# Mutating an antibody Fv against CyaY

Target, the iron-sulfur cluster assembly protein CyaY: MKDHEYHALTDAFFQYVEDTVDAGYPDIDCERAGGVLTLSFENKTKVIINKQEPLHQIWVATRENGFHFELQGESWIDNRFGHELKTLLSKACTTQAGEPVQFP

Starting Fv, with heavy (HC) and light (LC) chains each numbered sequentially: VH: QVQLVQSGAEVKKPGASVKVSCKASGYTFTDYSLNWMRQAPGQGLEWMGWINLNLGVTTYADKFQGRVTFTLDTSISTAYMELSRLRSDDTAVYYCARLGPGLDEEGGPKWGQGTLVTVSS VL: DVVMTQSPLSLPVTLGQPASISCRSSQSLVDEFGFHELHWYLQKPGQSPQLLIYLHSNRAWGVPDRFSGSGSGTDFTLKISRVEAEDVGVYYCMQQFGRPNTFGQGTKLEIK

Predicted complex (target, then binder):
């Protein structure tokens, strides 16, 4: 995968997360700064999503753990636990928000 | 409550294949990956790989590449591990497990009860 | 692959006394987020493994506070402040820093 393809995929994903949060979850604050997207919850916890361009990975930190996602086919799968990115993000945000949060 | 229930013990001859099932209940099956481990008699635990249950994407440990296949049937919340070209040193208890601590998983990781596979001539 | 080395491999302990198990990894298990992807399991005789300690120092649900985990980087320790009969079994450290996930050789704890 070339760097511009990596950025096209990751920028689209960041925008998708921002749009989803802004449209459906007013109690979650979403801030983007360069290659980092930060979701802040009412309980003062965060979910941090950042680009790792040298590895062509997406790194996610939740309240409880960190994940390193690699592209496998068309899906982002973390190389520690085998979780899929949207599923992991939905579960982490649900826990930290205290209400259902989905990234379909 | 979260449960992983595995199929019963099997006796196989060298060269055969074995297919072990792992049925999940008490949680959303497709939200997690499922890991397979084995433990030869008197030995430690050995990781065989995982399957992402949402998409069916598999990762196999190098030692088992080409001999092991993980599959799933989401309609019955069941995963399968098939090991082919069995040898006597494949005699072990095989486990399925959710191993993702630090997620919003209720009660943390969960292991099946184990399936003894005996390979003898 | 990350190699996990436990010591001792056999640990006879007098009932009521403390026990300590060491686990060393061939590379650091901490990432930029500060998570140590090192976990401790107990496999009691005839049972599947059960989680004791996750992320090097956190006790799993229902685990007595006589169990504790510590360490950082490549060196980790599980301690039992006062061994009880129910603690008999094989203790494994396991890393999930990356794939493949790997286990230590196991430490068999017995009451002498």
């Amino acid at each position: 995968m070339k760097d511009h393809e990596y950025h096209a995929l990751t920028d689209a994903f960041f925008q998708y997360v921002e749009d989803t949060v802004d449209a459906g979850y007013p109690d979650i604050d979403c801030e983007r700064a360069g290659g980092v997207l930060t979701l802040s919850f009412e309980n003062k916890t965060k979910v941090i999503i950042n680009k790792q361009e040298p590895l062509h990975q997406i790194w996610v930190a939740t309240r409880e753990n960190g994940f390193h996602f690699e592209l496998q086919g068309e899906s982002w799968i973390d190389n520690r636990f085998g979780h899929e990115l949207k599923t992991l993000l939905s579960k982490a945000c649900t826990t930290q928000a205290g209400e259902p949060v989905q990234f379909p | 409550q979260v449960q992983l229930v595995q199929s019963g013990a099997e006796v196989k001859k060298p060269g055969a294949s074995v297919k072990v099932s792992c049925k999940a209940s008490g949680y959303t099956f497709t939200d997690y990956s499922l890991n397979w481990m084995r433990q030869a008699p008197g030995q430690g635990l050995e990781w065989m790989g995982w399957i992402n249950l949402n998409l069916g994407v598999t990762t196999y440990a190098d030692k088992f590449q080409g001999r092991v296949t993980f599959t799933l049937d989401t309609s019955i919340s069941t995963a399968y591990m098939e090991l082919s070209r069995l040898r006597s040193d494949d005699t072990a208890v095989y486990y399925c497990a959710r191993l993702g601590p630090g997620l919003d998983e209720e009660g943390g990781p969960k292991w099946g009860q184990g399936t003894l596979v005996t390979v003898s001539s | 692959d990350v190699v996990m080395t436990q010591s001792p491999l056999s640990l006879p302990v007098t009932l009521g006394q403390p026990a300590s198990i060491s686990c060393r990894s061939s590379q650091s298990l901490v990432d930029e987020f500060g998570f140590h992807e090192l976990h401790w399991y107990l496999q009691k005789p005839g049972q599947s493994p059960q989680l004791l300690i996750y992320l090097h120092s956190n006790r799993a649900w229902g685990v007595p506070d006589r169990f504790s985990g510590s360490g950082s980087g490549t060196d980790f320790t599980l301690k039992i402040s006062r061994v009880e009969a129910e603690d008999v079994g094989v203790y494994y450290c396991m890393q999930q820093f990356g794939r493949p996930n790997t286990f230590g050789q196991g430490t068999k704890l017995e009451i002498k």

All structures and binding effects here are computed predictions, not experimental measurements.

## HC N54K

HC Asn54 only grazes target Glu84 and Thr87. Next to the starting design, the N54K variant is predicted to bind better. The lysine forms a salt bridge with target Glu84, the likely source of the gain. This variant becomes the parent.

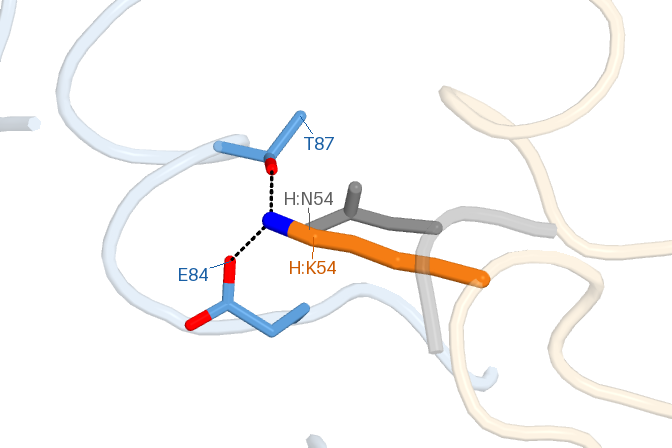
HC N54K, with the old side chain gray, the new one orange, and target Glu84 and Thr87 blue. Only one of the repeated predictions is pictured each time, with dashes for its possible hydrogen bonds; the discussion ignores those that don't recur across predictions.

## HC N52R, HC L103I, LC R99Y

HC Asn52 and LC Arg99 hydrogen-bond to the target backbone at Gly82 and Asn79, respectively; HC Leu103 touches target His83. This variant is predicted to bind far more weakly than the parent. No reliable pose emerges, and no single mutation can be blamed.

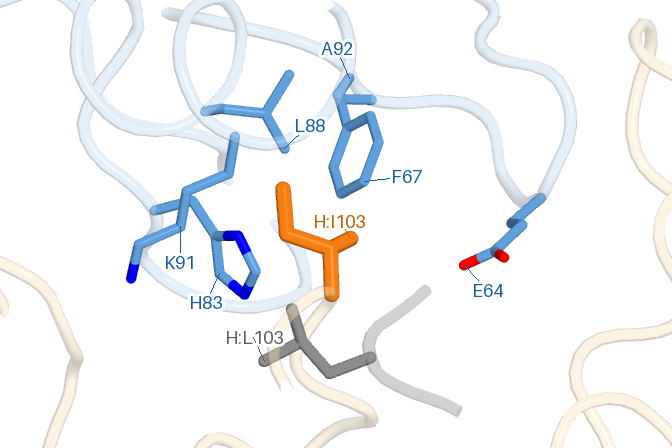
HC L103I near target His83 and Leu88.

## HC L55V, HC P101I

HC Leu55 rests against target Ser75 and Ile77, and HC Pro101 against target Phe81. The modelled interface is likely better than the parent's, and both mutations are kept. Valine retains leucine's contacts, HC Val57 also reaches target Ile77, and the isoleucine backbone hydrogen-bonds to target Asn65. Either mutation could contribute.

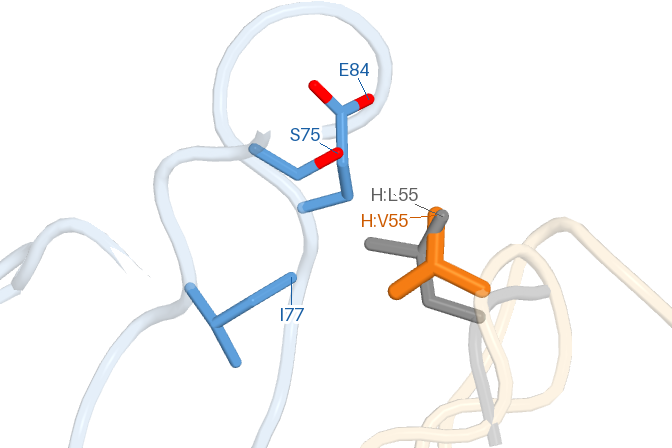
HC L55V near target Ser75, Ile77 and Glu84.

## LC E37H

LC Glu37 forms a salt bridge with target Arg80. Variant and parent are predicted to bind about equally well, so the parent stays. Histidine lies against target Arg80 and Phe81, perhaps offsetting the lost charge pair.

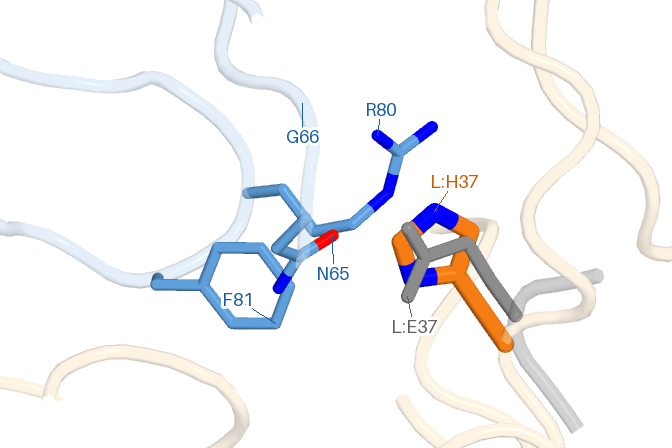
LC E37H beside target Arg80 and Phe81.

## HC W50Y, LC E32T, LC F35H

HC Trp50 covers target Ile77, Asn79, Phe81 and Gly82 and hydrogen-bonds to the Arg80 backbone. LC Glu32 contacts target Trp59 and His68, while LC Phe35 lies along target Glu64 to Gly66. Computed binding is far weaker than the parent's. The pose is uncertain, but shrinking three contact residues together may remove too much packing.

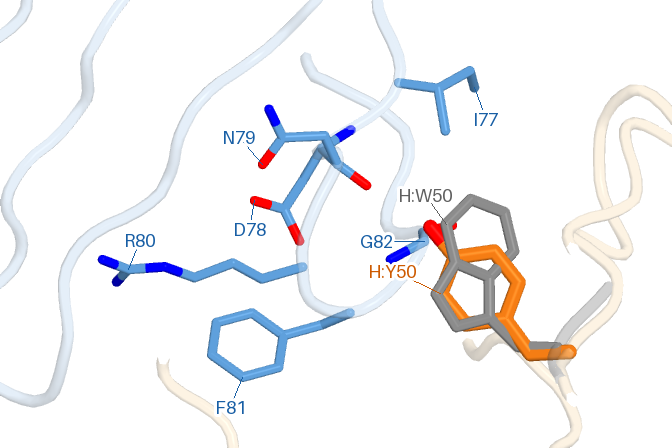
HC W50Y, laid onto the parent's pose, near target Ile77 to Gly82.

## HC Y32W, LC F35Q, LC R99K

HC Tyr32 touches target Lys91, LC Phe35 covers target Glu64 to Gly66, and LC Arg99 hydrogen-bonds to target Asn79. The predicted interface is likely far worse than the parent's. The variant cannot be placed reliably, so contacts offer no explanation.

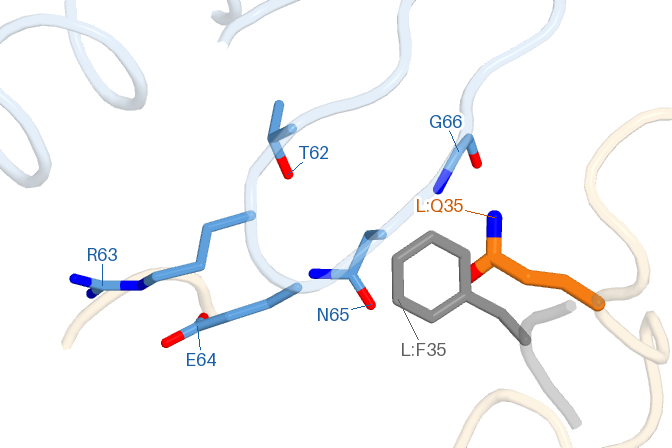
LC F35Q beside target Thr62 to Gly66.

## HC V55L

This reversion replaces HC Val55, which touches target Ser75 and Ile77. Next to the parent, the variant is predicted to bind far worse. Leucine meets target Glu84 instead, while HC Lys54 loses its packing there and HC Val57 loses target Ile77. The longer side chain apparently disturbs its neighbours, so valine stays.

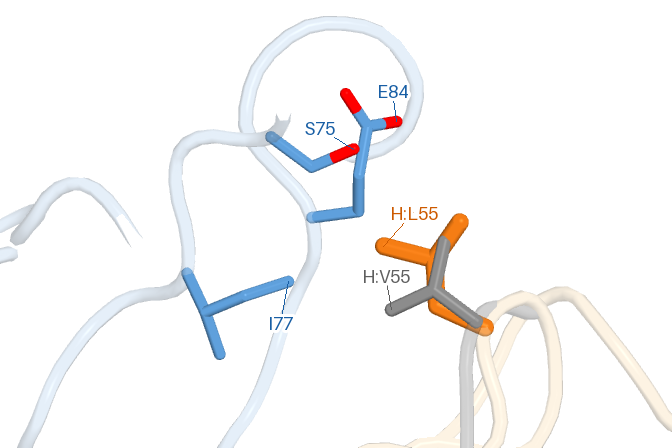
HC V55L near target Ser75, Ile77 and Glu84.

## HC I101V, HC D104W

The HC Ile101 backbone hydrogen-bonds to target Asn65, and HC Asp104 pairs with target Lys91. This variant is expected to bind about as strongly as the parent and is set aside. Valine contacts target Phe81 and His83, while tryptophan merely brushes target Glu64. New packing may balance the lost polar contacts.

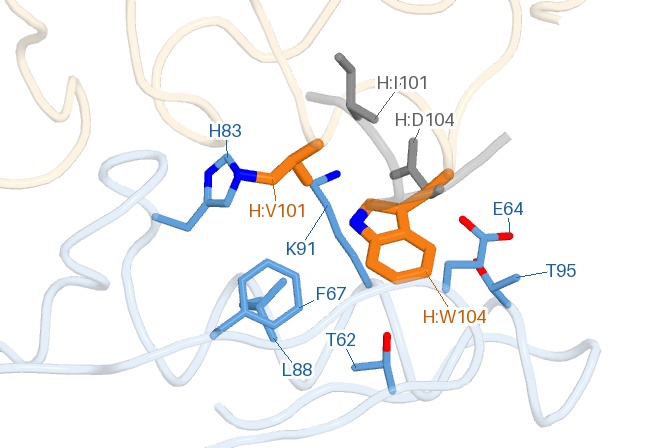
HC D104W and I101V near target Glu64, His83 and Lys91.

## LC E37Q

LC Glu37 still pairs with target Arg80. The computed interface for E37Q is likely better than the parent's, and the mutation is kept. Glutamine contacts target Arg80 and Phe81, as histidine does, but also hydrogen-bonds to target Asn65. That additional bond plausibly makes the difference.

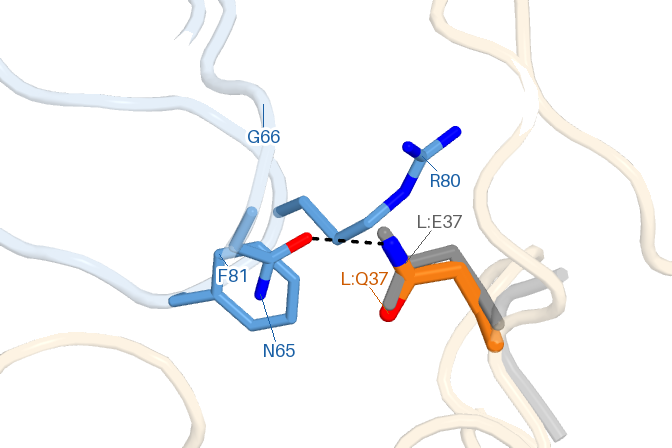
LC E37Q among target Asn65, Arg80 and Phe81.

## LC G98T

LC Gly98 has no lasting target contact. The variant is predicted to bind about as well as the parent, which stays. Threonine also finds no stable partner, probably explaining the indifference.

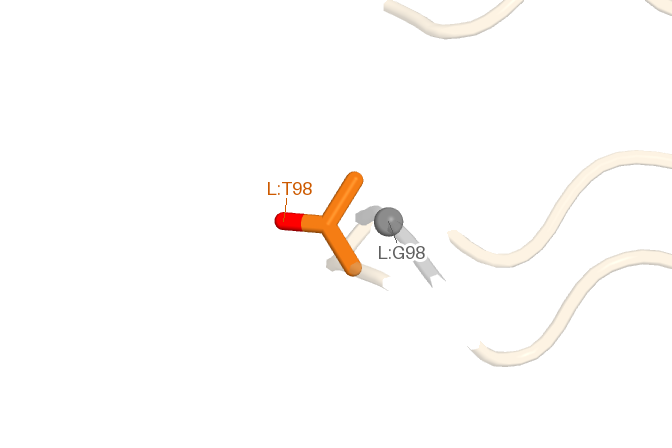
LC G98T, with no target residue close enough to draw.

## HC S33V, HC D104T, LC R99K

HC Ser33 hydrogen-bonds to the target's Phe81 backbone and touches its Gly82. HC Asp104 pairs with target Lys91, and LC Arg99 now lacks a stable contact. This variant is predicted to bind more strongly and becomes the parent.

Valine lies across target Phe81, Gly82 and His83. Threonine hydrogen-bonds to target Glu64 through both backbone and side chain, and touches target Thr95. Lysine stays unengaged. The new contacts may outweigh the salt bridges that HC Asp104 and HC Asp31 lose with target Lys91, though no mutation is isolated.

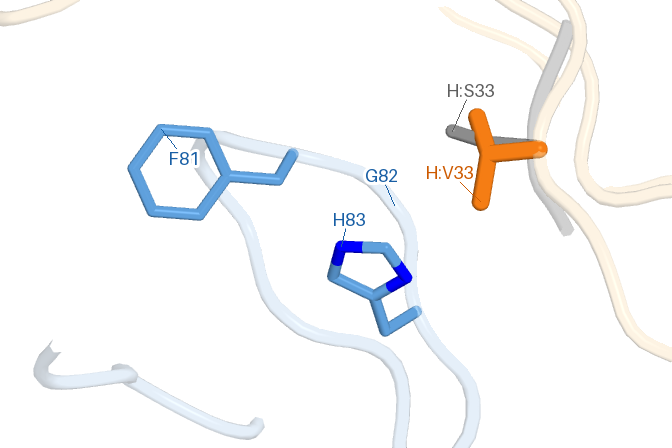
HC S33V beside target Phe81, Gly82 and His83.

## HC V33Q, HC T104Q

HC Val33 covers target Phe81 to His83, and HC Thr104 engages target Glu64 and Thr95. The modelled interface is likely worse than the parent's. HC Gln33 adds hydrogen bonds to target Phe81 and His83, but HC Gln104 loses target Thr95 and the side-chain bond to Glu64. The added bonds may not repay the cost of ordering two flexible, polar side chains.

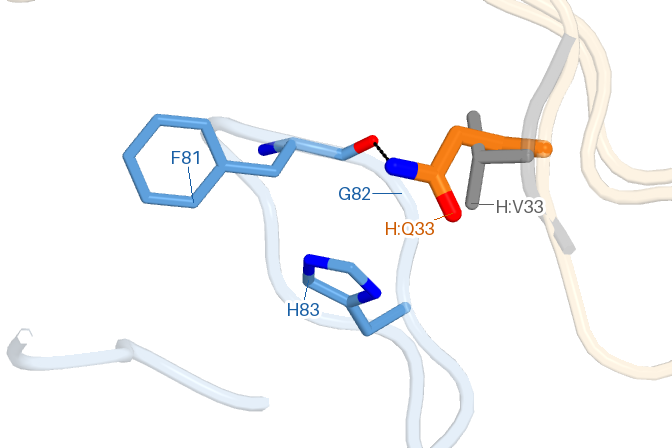
HC V33Q beside target Phe81, Gly82 and His83.

## HC T104H

HC Thr104 hydrogen-bonds to target Glu64 and touches target Thr95. The T104H variant is predicted to bind about as well as the parent, so threonine stays. Histidine loses the backbone bond but keeps a side-chain bond and both partners, which seems sufficient.

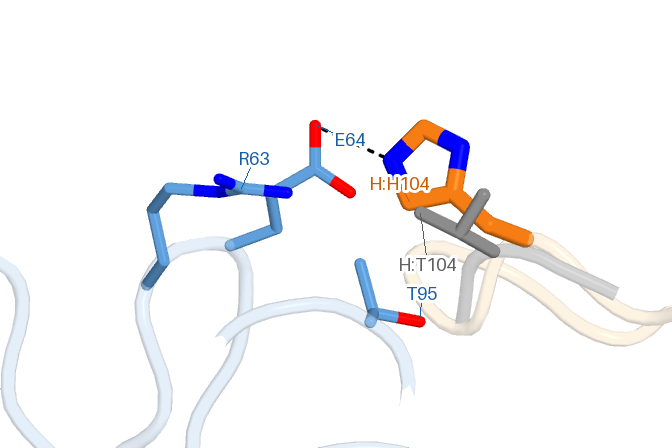
HC T104H near target Arg63, Glu64 and Thr95.

## LC Q96Y

LC Gln96 rests against target Phe81. Computed binding is about as strong as the parent's, and the mutation is dropped. Tyrosine additionally reaches target Arg80, but LC Gln37 loses target Phe81, possibly an even trade.

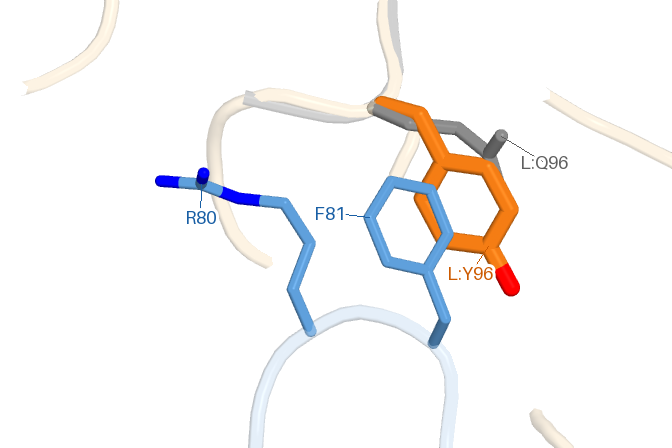
LC Q96Y beside target Arg80 and Phe81.

## HC V55T, HC T104D, LC Q37L

HC Val55 touches target Ile77, HC Thr104 engages target Glu64 and Thr95, and LC Gln37 contacts target Asn65 and Phe81. The predicted interface is likely far worse than the parent's. The pose shifts: threonine moves to target Gly73, aspartate pairs with target Lys91, and leucine meets target Arg80 and Phe81 without bonding to Asn65. Lost hydrogen bonds and displaced packing may share the blame.

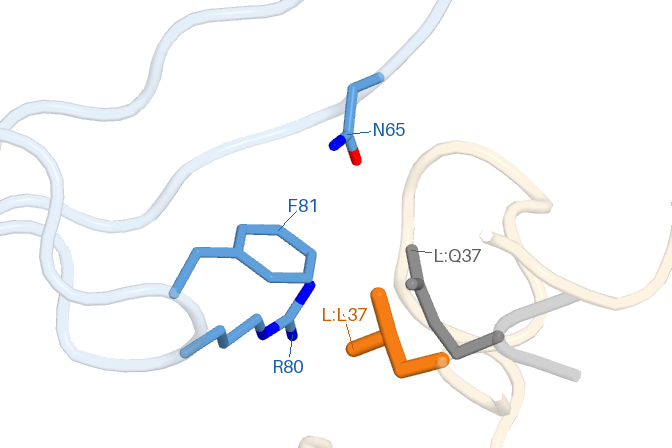
LC Q37L among target Asn65, Arg80 and Phe81.

## LC F33M

LC Phe33 sits against target Trp59, Ala61, Gly66, Phe67 and His68. Variant and parent are expected to bind about equally well, and phenylalanine stays. Methionine covers nearly the same patch, trading target Phe67 for Val60, which suggests that hydrophobic bulk matters more than the ring.

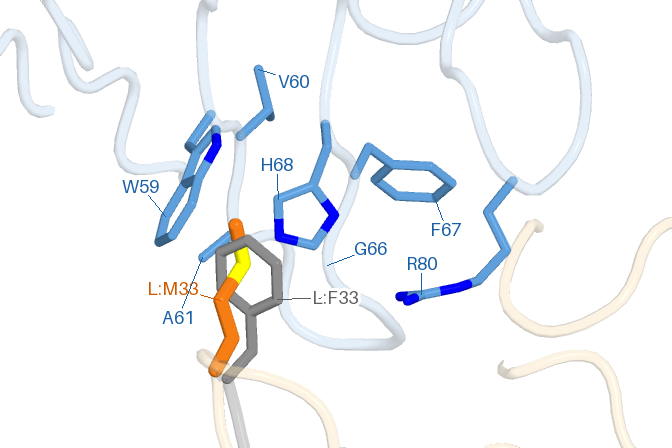
LC F33M near target Trp59, Val60, Ala61 and His68.

## HC N52H, HC V55F

HC Asn52 hydrogen-bonds to the target's Gly82 backbone, and HC Val55 touches target Ile77. This variant is predicted to bind far more weakly than the parent. Histidine loses the bond, phenylalanine settles on target Ser75 and Glu84, and HC Lys54 loses its salt bridge. The two rings probably crowd this loop.

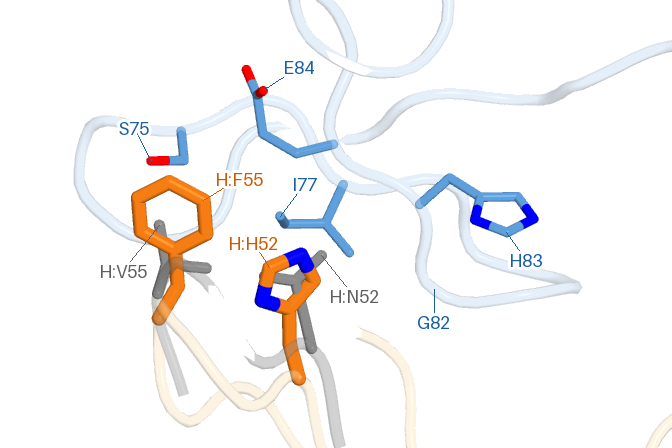
HC N52H and V55F near target Ser75, Ile77, Gly82 and Glu84.

## The resulting design

The best design carries HC S33V, N54K, L55V, P101I and D104T with LC E37Q and R99K. It is predicted to bind far better than the start, with a confidently modelled interface.

Final sequence: VH: QVQLVQSGAEVKKPGASVKVSCKASGYTFTDYVLNWMRQAPGQGLEWMGWINLKVGVTTYADKFQGRVTFTLDTSISTAYMELSRLRSDDTAVYYCARLGIGLTEEGGPKWGQGTLVTVSS VL: DVVMTQSPLSLPVTLGQPASISCRSSQSLVDEFGFHQLHWYLQKPGQSPQLLIYLHSNRAWGVPDRFSGSGSGTDFTLKISRVEAEDVGVYYCMQQFGKPNTFGQGTKLEIK

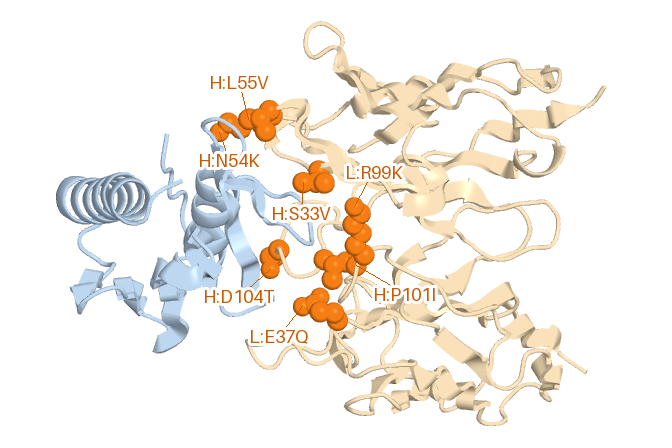
The final complex, with the target pale blue, the binder pale orange and mutated side chains as orange spheres.

## What CyaY wants from a binder

The predictions favor a close fit around target Arg80 to Glu84. HC Val33, HC Trp50 and HC Leu103 supply hydrophobic packing, and HC Asn52 bonds to the target backbone. Complementary charges flank them, with LC Asp31 at target Arg80 and HC Lys54 at target Glu84. Nearby, target Ile77 prefers a small hydrophobic residue such as valine at HC 55.

Target Glu64 and Asn65 appear to favor neutral hydrogen-bonding partners: threonine or histidine at HC 104, glutamine at LC 37, and the backbone of HC Ile101. LC Phe35 covers that loop, while phenylalanine or methionine suits LC 33 beside target Trp59.

The predictions argue against extra bulk at HC 55. Replacing HC Trp50, HC Asn52 or LC Phe35 also looks risky, although that evidence comes only from combined mutations. Salt bridges deserve individual judgment, since predicted binding improves both on adding one at HC 54 and on giving one up at LC 37.